# Reading a nanobody interface, side chain by side chain

The surface this nanobody covers combines helix, strand and loop, with hydrophobic side chains lying among charged ones. It belongs to a bacterial putative Se/S carrier protein-like domain-containing protein.

Target sequence: MTGKPDYLIALFNSVSHVIRAERILNGQGIPHKIVPVPKHISSDCGVCIRFLPEYRDQIIQKLEGKTEIIEIREL

Starting nanobody: QVQLVESGGGLVQAGGSLRLSCAASGFGNSIVAMRWYRQAPGKEREWVAAIYSDGDPTYYADSVKGRFTISRDNAKNTVYLQMNSLKPEDTAVYYCNVYYSISSYYYRKYWGQGTQVTVSA

All structures and binding effects here are computed estimates, and none has been tested experimentally. Numbering is sequential along each chain, not by an antibody scheme. Every replacement is in the binder, and each variant is built on the best design so far, called the parent.

## Arg35His and Arg108Tyr

Arg35, in CDR1, forms salt bridges with the target's Glu64 and Glu68. Arg108, in CDR3, only grazes target Glu71. Where does this variant stand against the parent in predicted binding?

Result: Far behind, with no reliable placement on the target. Histidine is shorter and mostly neutral, so it probably cannot sustain the salt bridges, though Arg108Tyr may contribute.

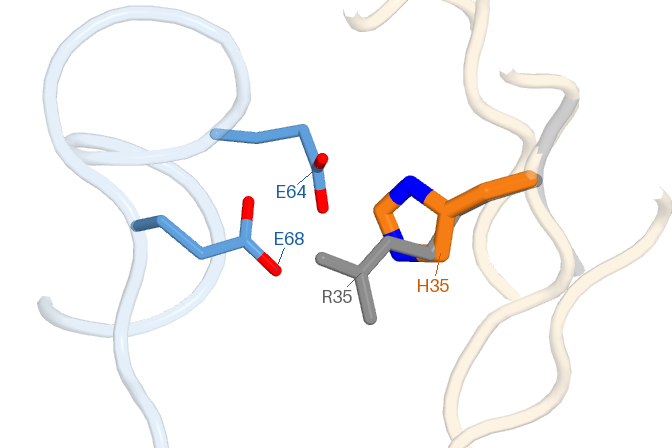
Arg35His, overlaid on the parent's pose near target Glu64 and Glu68, with the old side chain gray, the new one orange and target residues blue. Each close-up shows one of several predicted models, with close polar atoms joined by dashes; a bond that most other predictions lack is treated as absent in the text.

## Arg35Lys and Tyr105Met

Lysine keeps the charge that Arg35 offers the target's glutamates. Tyr105, in CDR3, rests against target Lys4, Pro5 and Leu8. Does predicted binding drop?

Result: Yes, sharply, and the modeled complex is uncertain. Lysine lacks arginine's broad hydrogen-bonding group and methionine lacks a flat ring; either loss could matter.

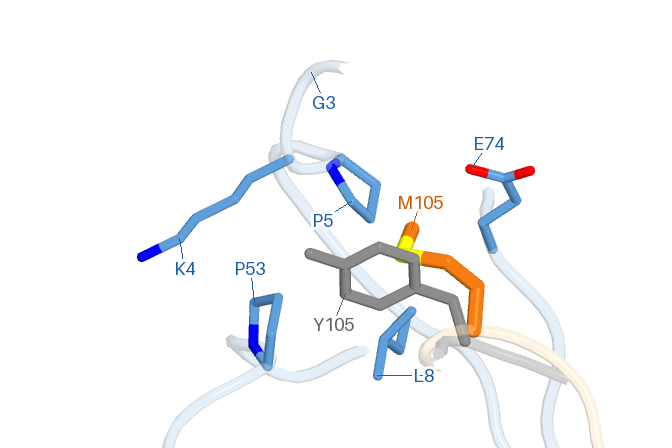
Tyr105Met on the parent's pose, near target Lys4, Pro5 and Leu8.

## Tyr105Val and Arg108Glu

Valine shrinks the side chain covering target Pro5 and Leu8, while glutamate reverses the charge beside target Glu71. What does this do to modeled binding?

Result: It impairs binding, and no dependable pose emerges. Arg35 is intact, so CDR3 changes alone can hurt, perhaps through lost packing or charge repulsion.

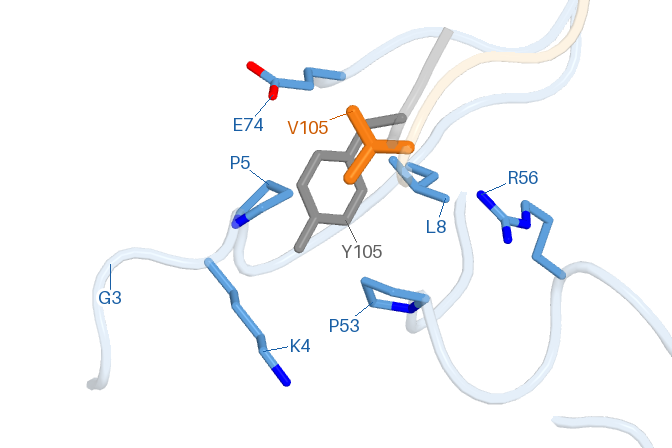
Tyr105Val beside target Lys4, Pro5 and Leu8.

## Arg35Tyr and Tyr105Leu

A neutral ring replaces the arginine facing target Glu64 and Glu68, and leucine replaces the ring on target Pro5. How does predicted affinity compare with the parent's?

Result: It falls far short, and the binder's position is unresolved. Leucine's hydrophobicity may not substitute for a ring's shape, and tyrosine cannot form salt bridges.

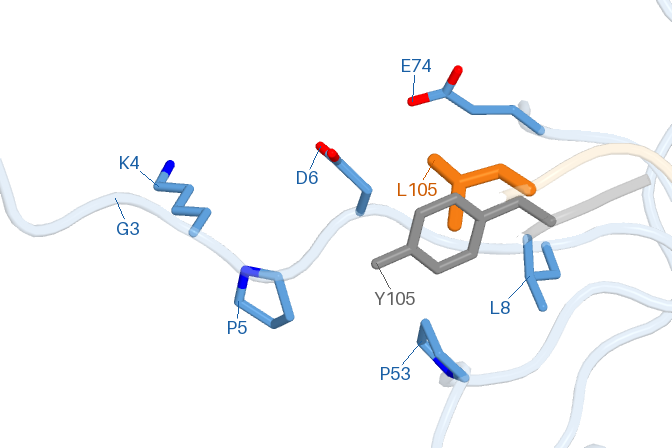
Tyr105Leu beside target Lys4, Pro5 and Leu8.

## Arg35Trp and Tyr105His

Both positions now receive aromatic side chains, one facing the target's glutamates and the other its Lys4, Pro5 and Leu8. What happens to predicted affinity?

Result: It falls steeply, leaving no trustworthy pose. Tryptophan brings bulk without charge, and histidine's smaller, more polar ring may cover the patch poorly.

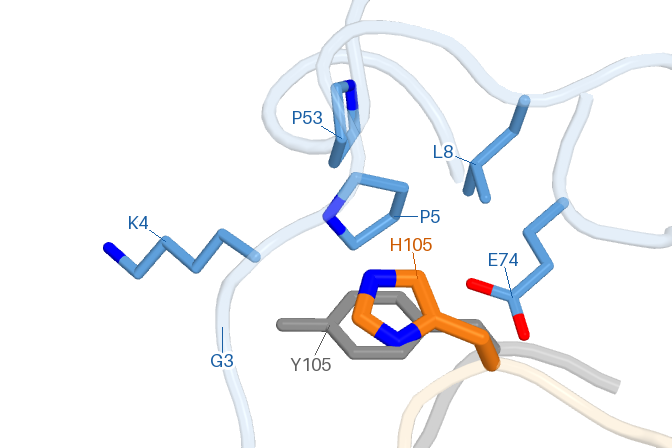
Tyr105His on the parent's pose, near target Lys4, Pro5 and Leu8.

## Tyr99Leu and Arg108Lys

Tyr99, in CDR3, leans on Ile60 in the target's helix, and Arg108 brushes target Glu71. Where does predicted binding stand relative to the parent?

Result: Behind it. Leu99 still meets Ile60, which binder Tyr107 now also touches, but Lys108 makes no lasting contact and Arg35 loses its salt bridge to Glu68. Leucine may fill the space less well than a ring.

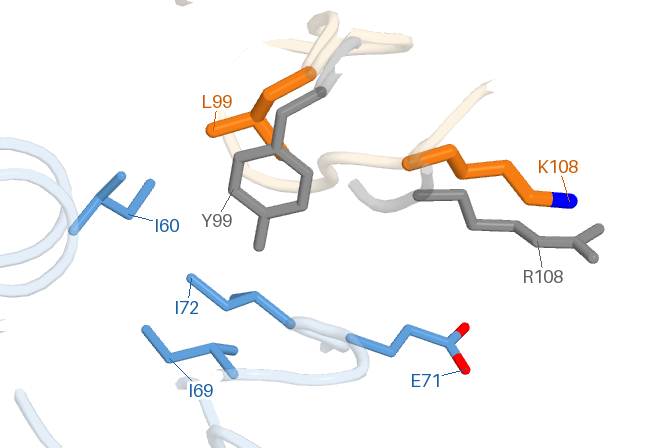
Tyr99Leu and Arg108Lys with target Ile60, Ile69, Glu71 and Ile72.

## Tyr52Ser and Tyr107Arg

Tyr52, in CDR2, lies against target Ile60, Gln61 and Glu64, hydrogen bonding to Glu64 and the Ile60 backbone. Tyr107, in CDR3, contacts and hydrogen bonds to target Arg56, and pairs backbones with Ile72. Does modeled binding drop?

Result: Yes, heavily, with no convincing pose. Serine probably leaves a gap over the helix, and Arg107 may be repelled by Arg56.

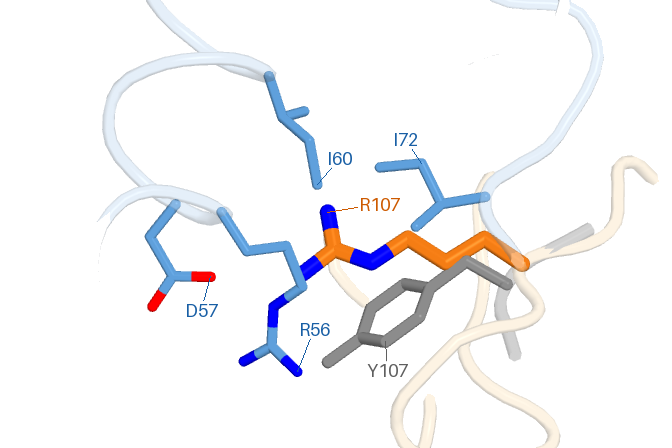
Tyr107Arg on the parent's pose, near target Arg56, Ile60 and Ile72.

## Arg35Lys and Tyr105Glu

Lysine again replaces the arginine that bridges target Glu64 and Glu68, while an acid replaces the ring beside target Lys4. What does this do to predicted binding?

Result: It impairs binding severely, and the pose is uncertain. Any attraction to Lys4 may be outweighed by placing charge against Pro5 and Leu8, though Arg35Lys could explain the decline itself.

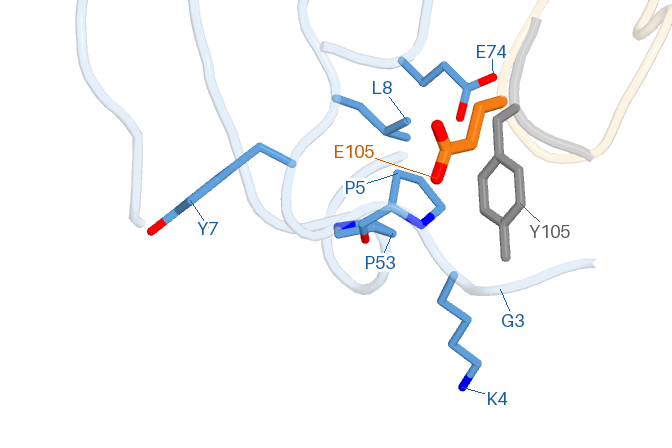
Tyr105Glu on the parent's pose, near target Lys4, Pro5 and Leu8.

## Tyr99Phe and Ser104Glu

Phenylalanine removes the hydroxyl from the ring touching target Ile60. Ser104, in CDR3, only skims target Arg56. How does this variant compare in predicted affinity?

Result: It far outperforms the parent and takes its place. Phe99 reaches target Ile60, Ile69 and Ile72, while Glu104 has no persistent contact. Binder Tyr105 gains a backbone hydrogen bond with Glu74 and Lys109 settles against Glu68, although Arg35 loses its bridge to Glu68. A nonpolar ring plausibly suits the isoleucine cluster, but the two replacements are not tested separately.

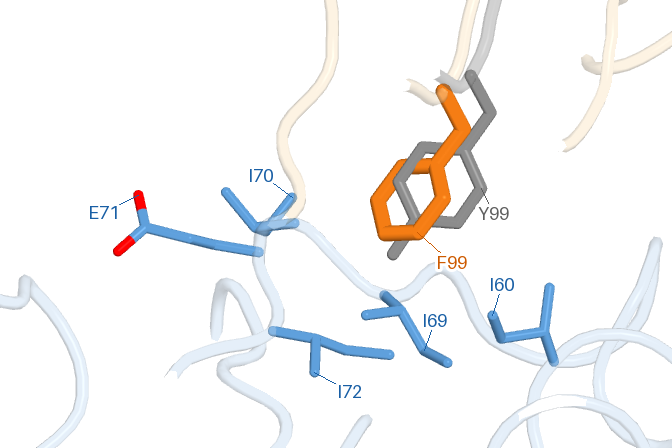
Tyr99Phe among target Ile60, Ile69 and Ile72.

## Phe99Lys and Tyr106Ser

Phe99 sits among the target's isoleucines. Tyr106, in CDR3, lies against and hydrogen bonds to target Glu71 and Arg73. What happens to predicted affinity?

Result: It falls greatly, with no reliable pose. Burying lysine's charge among isoleucines is probably costly, and serine is likely too short to span the strand's side chains.

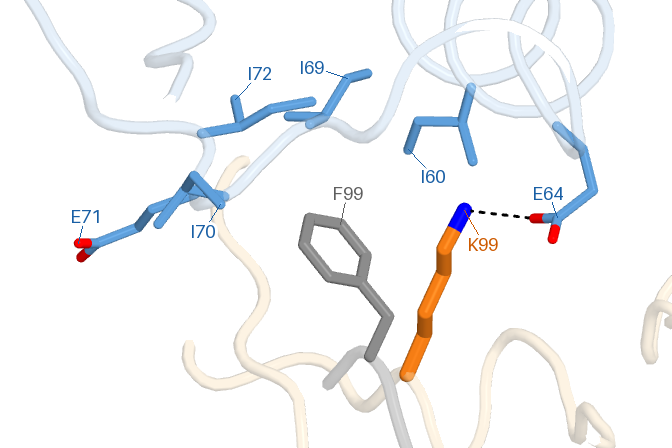
Phe99Lys near target Ile60, Ile69 and Ile72.

## Arg35Gly and Tyr106Ile

In this parent, Arg35 forms a salt bridge with target Glu64, and Tyr106 covers target Glu71 and Arg73. Where does the variant stand in modeled binding?

Result: Far behind, and its placement is doubtful. Glycine removes the charged side chain and isoleucine offers no hydroxyl, so lost polar contacts are a plausible cause.

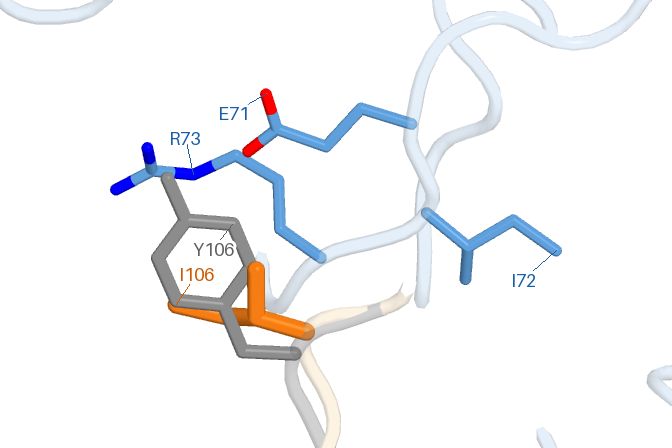
Tyr106Ile beside target Glu71, Ile72 and Arg73.

## Tyr52Gly and Phe99Gln

Both outgoing rings touch target Ile60, with Tyr52 also reaching Gln61 and Glu64, and Phe99 reaching Ile69 and Ile72. Does predicted binding drop?

Result: Yes, steeply, and no settled pose is found. Glycine presumably uncovers the helix, while glutamine brings a polar amide into a hydrophobic site.

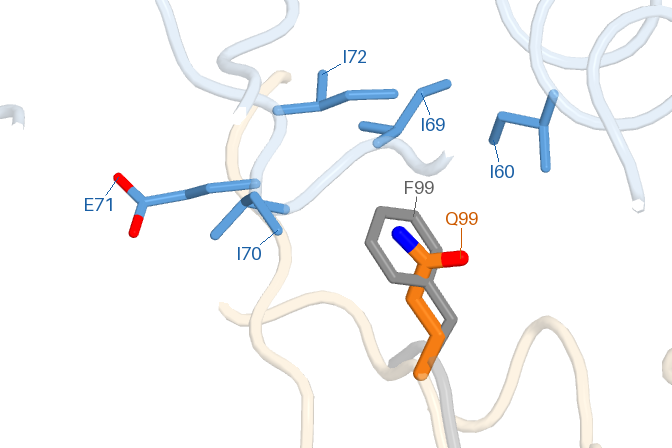
Phe99Gln on the parent's pose, near target Ile60, Ile69 and Ile72.

## Asp54Glu and Asp56Gly

In CDR2, Asp54 sits close to the like-charged target Asp57, while Asp56 has no regular target contact. What do these replacements do to predicted binding?

Result: They enhance it, and this variant becomes the parent. Neither new residue holds a contact with the target, so direct interactions do not explain the gain. Reduced repulsion or an altered loop shape might.

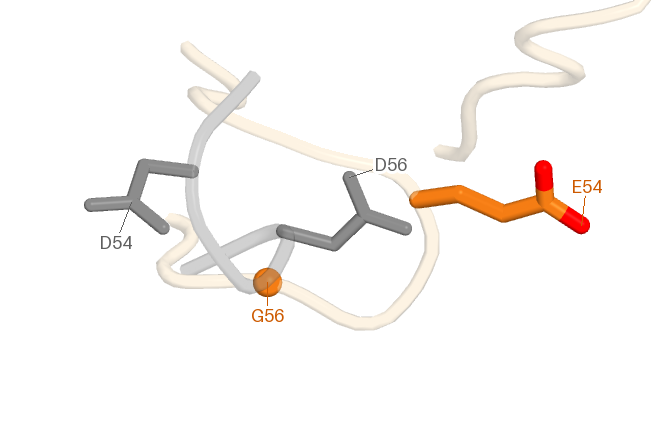
Asp54Glu and Asp56Gly, with the earlier binder overlaid on the new pose and no target residue close enough to draw.

## Tyr59Asn and Tyr106Ala

Tyr59, in CDR2, hydrogen bonds to target Gln61 and touches Glu64. Tyr106 rests on target Glu71 and Arg73, hydrogen bonding to the latter. How does predicted affinity compare?

Result: It falls short of the parent's. Asn59 keeps only the Glu64 contact, and Ala106 just grazes Ile72 and Arg73. Binder Phe99 picks up Glu71, but Tyr37 loses its packing against Glu68 and Tyr52 its bond to the Ile60 backbone. The smaller side chains probably leave the interface less well filled.

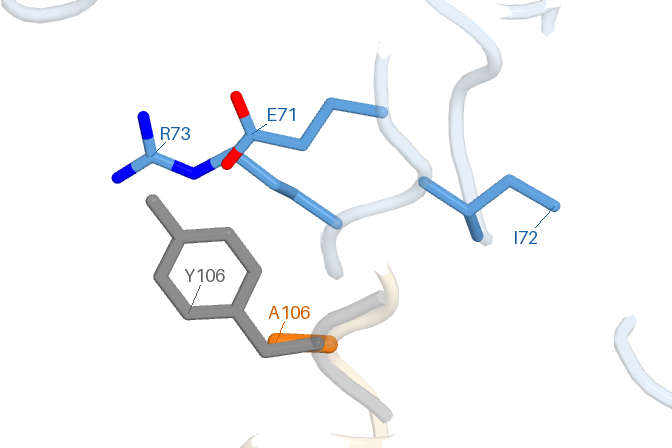
Tyr106Ala beside target Glu71, Ile72 and Arg73.

## Tyr59His and Phe99Leu

Histidine replaces the tyrosine bonded to target Gln61, and leucine replaces the ring among the target's isoleucines. What happens to modeled affinity?

Result: It falls. His59 touches Glu64 without bonding to Gln61, and Leu99 reaches only Ile60. Binder Tyr106 gains a hydrogen bond to Glu71, while Tyr37 loses its packing against Glu68. Both leucine variants suggest that hydrophobicity alone is insufficient at position 99, though neither isolates it.

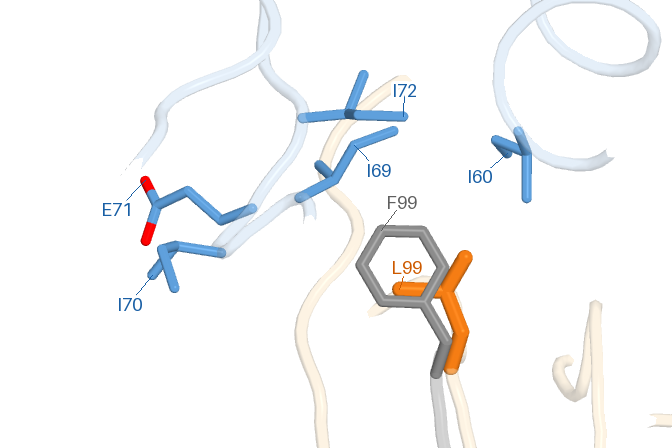
Phe99Leu near target Ile60, Ile69 and Ile72.

## Tyr100Arg and Lys109Gly

In CDR3, Tyr100 has no stable target contact, whereas Lys109 touches target Ile70 and forms a salt bridge with Glu68. Where does predicted binding stand against the parent?

Result: Ahead, making this the new parent. Arg100 also makes no stable contact, but Gly109 forms a backbone hydrogen bond with Ile70. Binder Glu104 gains a backbone-mediated bond to Arg56 and Tyr107 reaches Ile60, while Tyr37's packing against Glu68 and Tyr52's bond to Ile60 disappear. Glycine may let the loop lie closer to the strand, though Arg100 could help indirectly.

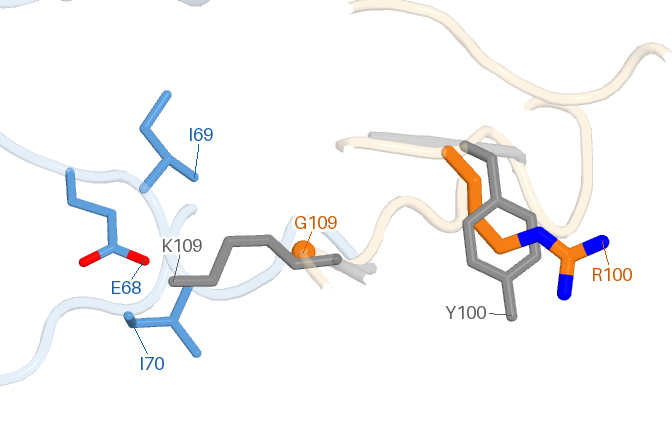
Lys109Gly and Tyr100Arg with target Glu68, Ile69 and Ile70.

## Phe99Pro and Tyr105Asp

Phe99 occupies the target's isoleucine cluster, and Tyr105 now covers target Lys4, Pro5, Leu8 and Glu74. Does predicted binding drop?

Result: Yes, markedly, with no credible pose. Proline may distort the backbone while vacating the cluster, and aspartate puts negative charge near Leu8 and Glu74.

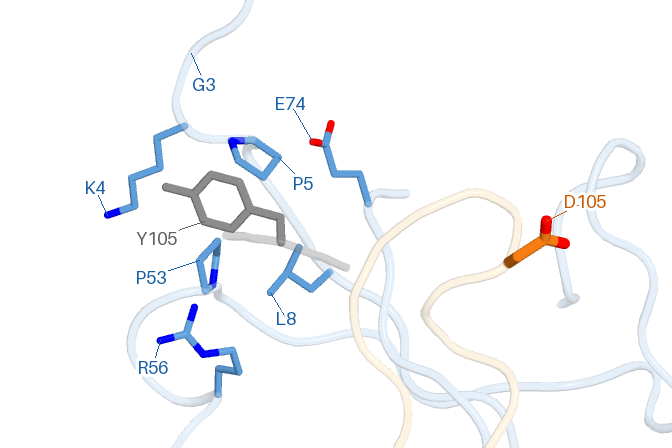
Tyr105Asp on the parent's pose, near target Lys4, Pro5, Leu8 and Glu74.

## The resulting design

The best design carries Asp54Glu, Asp56Gly, Tyr99Phe, Tyr100Arg, Ser104Glu and Lys109Gly. It is predicted to bind far better than the start, with a confidently modeled interface.

Final sequence: QVQLVESGGGLVQAGGSLRLSCAASGFGNSIVAMRWYRQAPGKEREWVAAIYSEGGPTYYADSVKGRFTISRDNAKNTVYLQMNSLKPEDTAVYYCNVFRSISEYYYRGYWGQGTQVTVSA

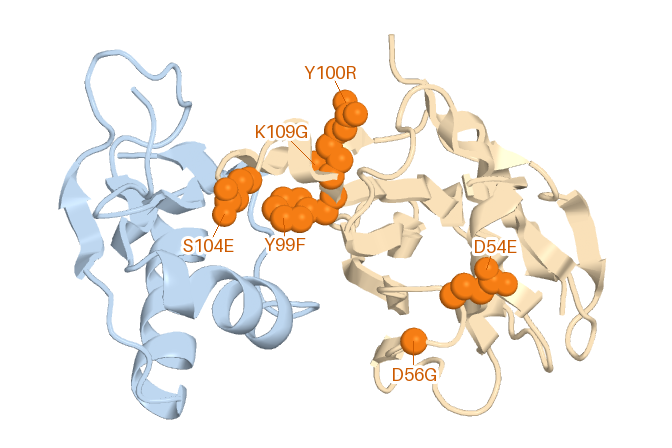
The final complex, with the target pale blue, the binder pale orange and side chains that differ from the start as orange spheres.

## What this target wants

The predictions favor a nonpolar ring at binder position 99, against target Ile60, Ile69 and Ile72. Along the target's helix and the loop after it, they favor Arg35 paired with Glu64, surrounded by binder Trp47, Tyr52 and Tyr59.

They also favor the run of CDR3 tyrosines: Tyr105 over target Pro5 and Leu8, Tyr106 across Glu71 and Arg73, and Tyr107 against Arg56, Ile60 and Ile72. Backbone bonds from Tyr107 and Gly109 hold the loop along the target's strand. In the final model, binder Arg108 forms a salt bridge with Glu71, and Trp111 hydrogen bonds to Glu68.

Salt bridges to Glu68 appear dispensable. The predictions argue against replacing Arg35, shrinking the contacting tyrosines, or putting charge, an amide or proline at position 99. Because every variant changes two residues, these preferences remain inferences about the individual positions.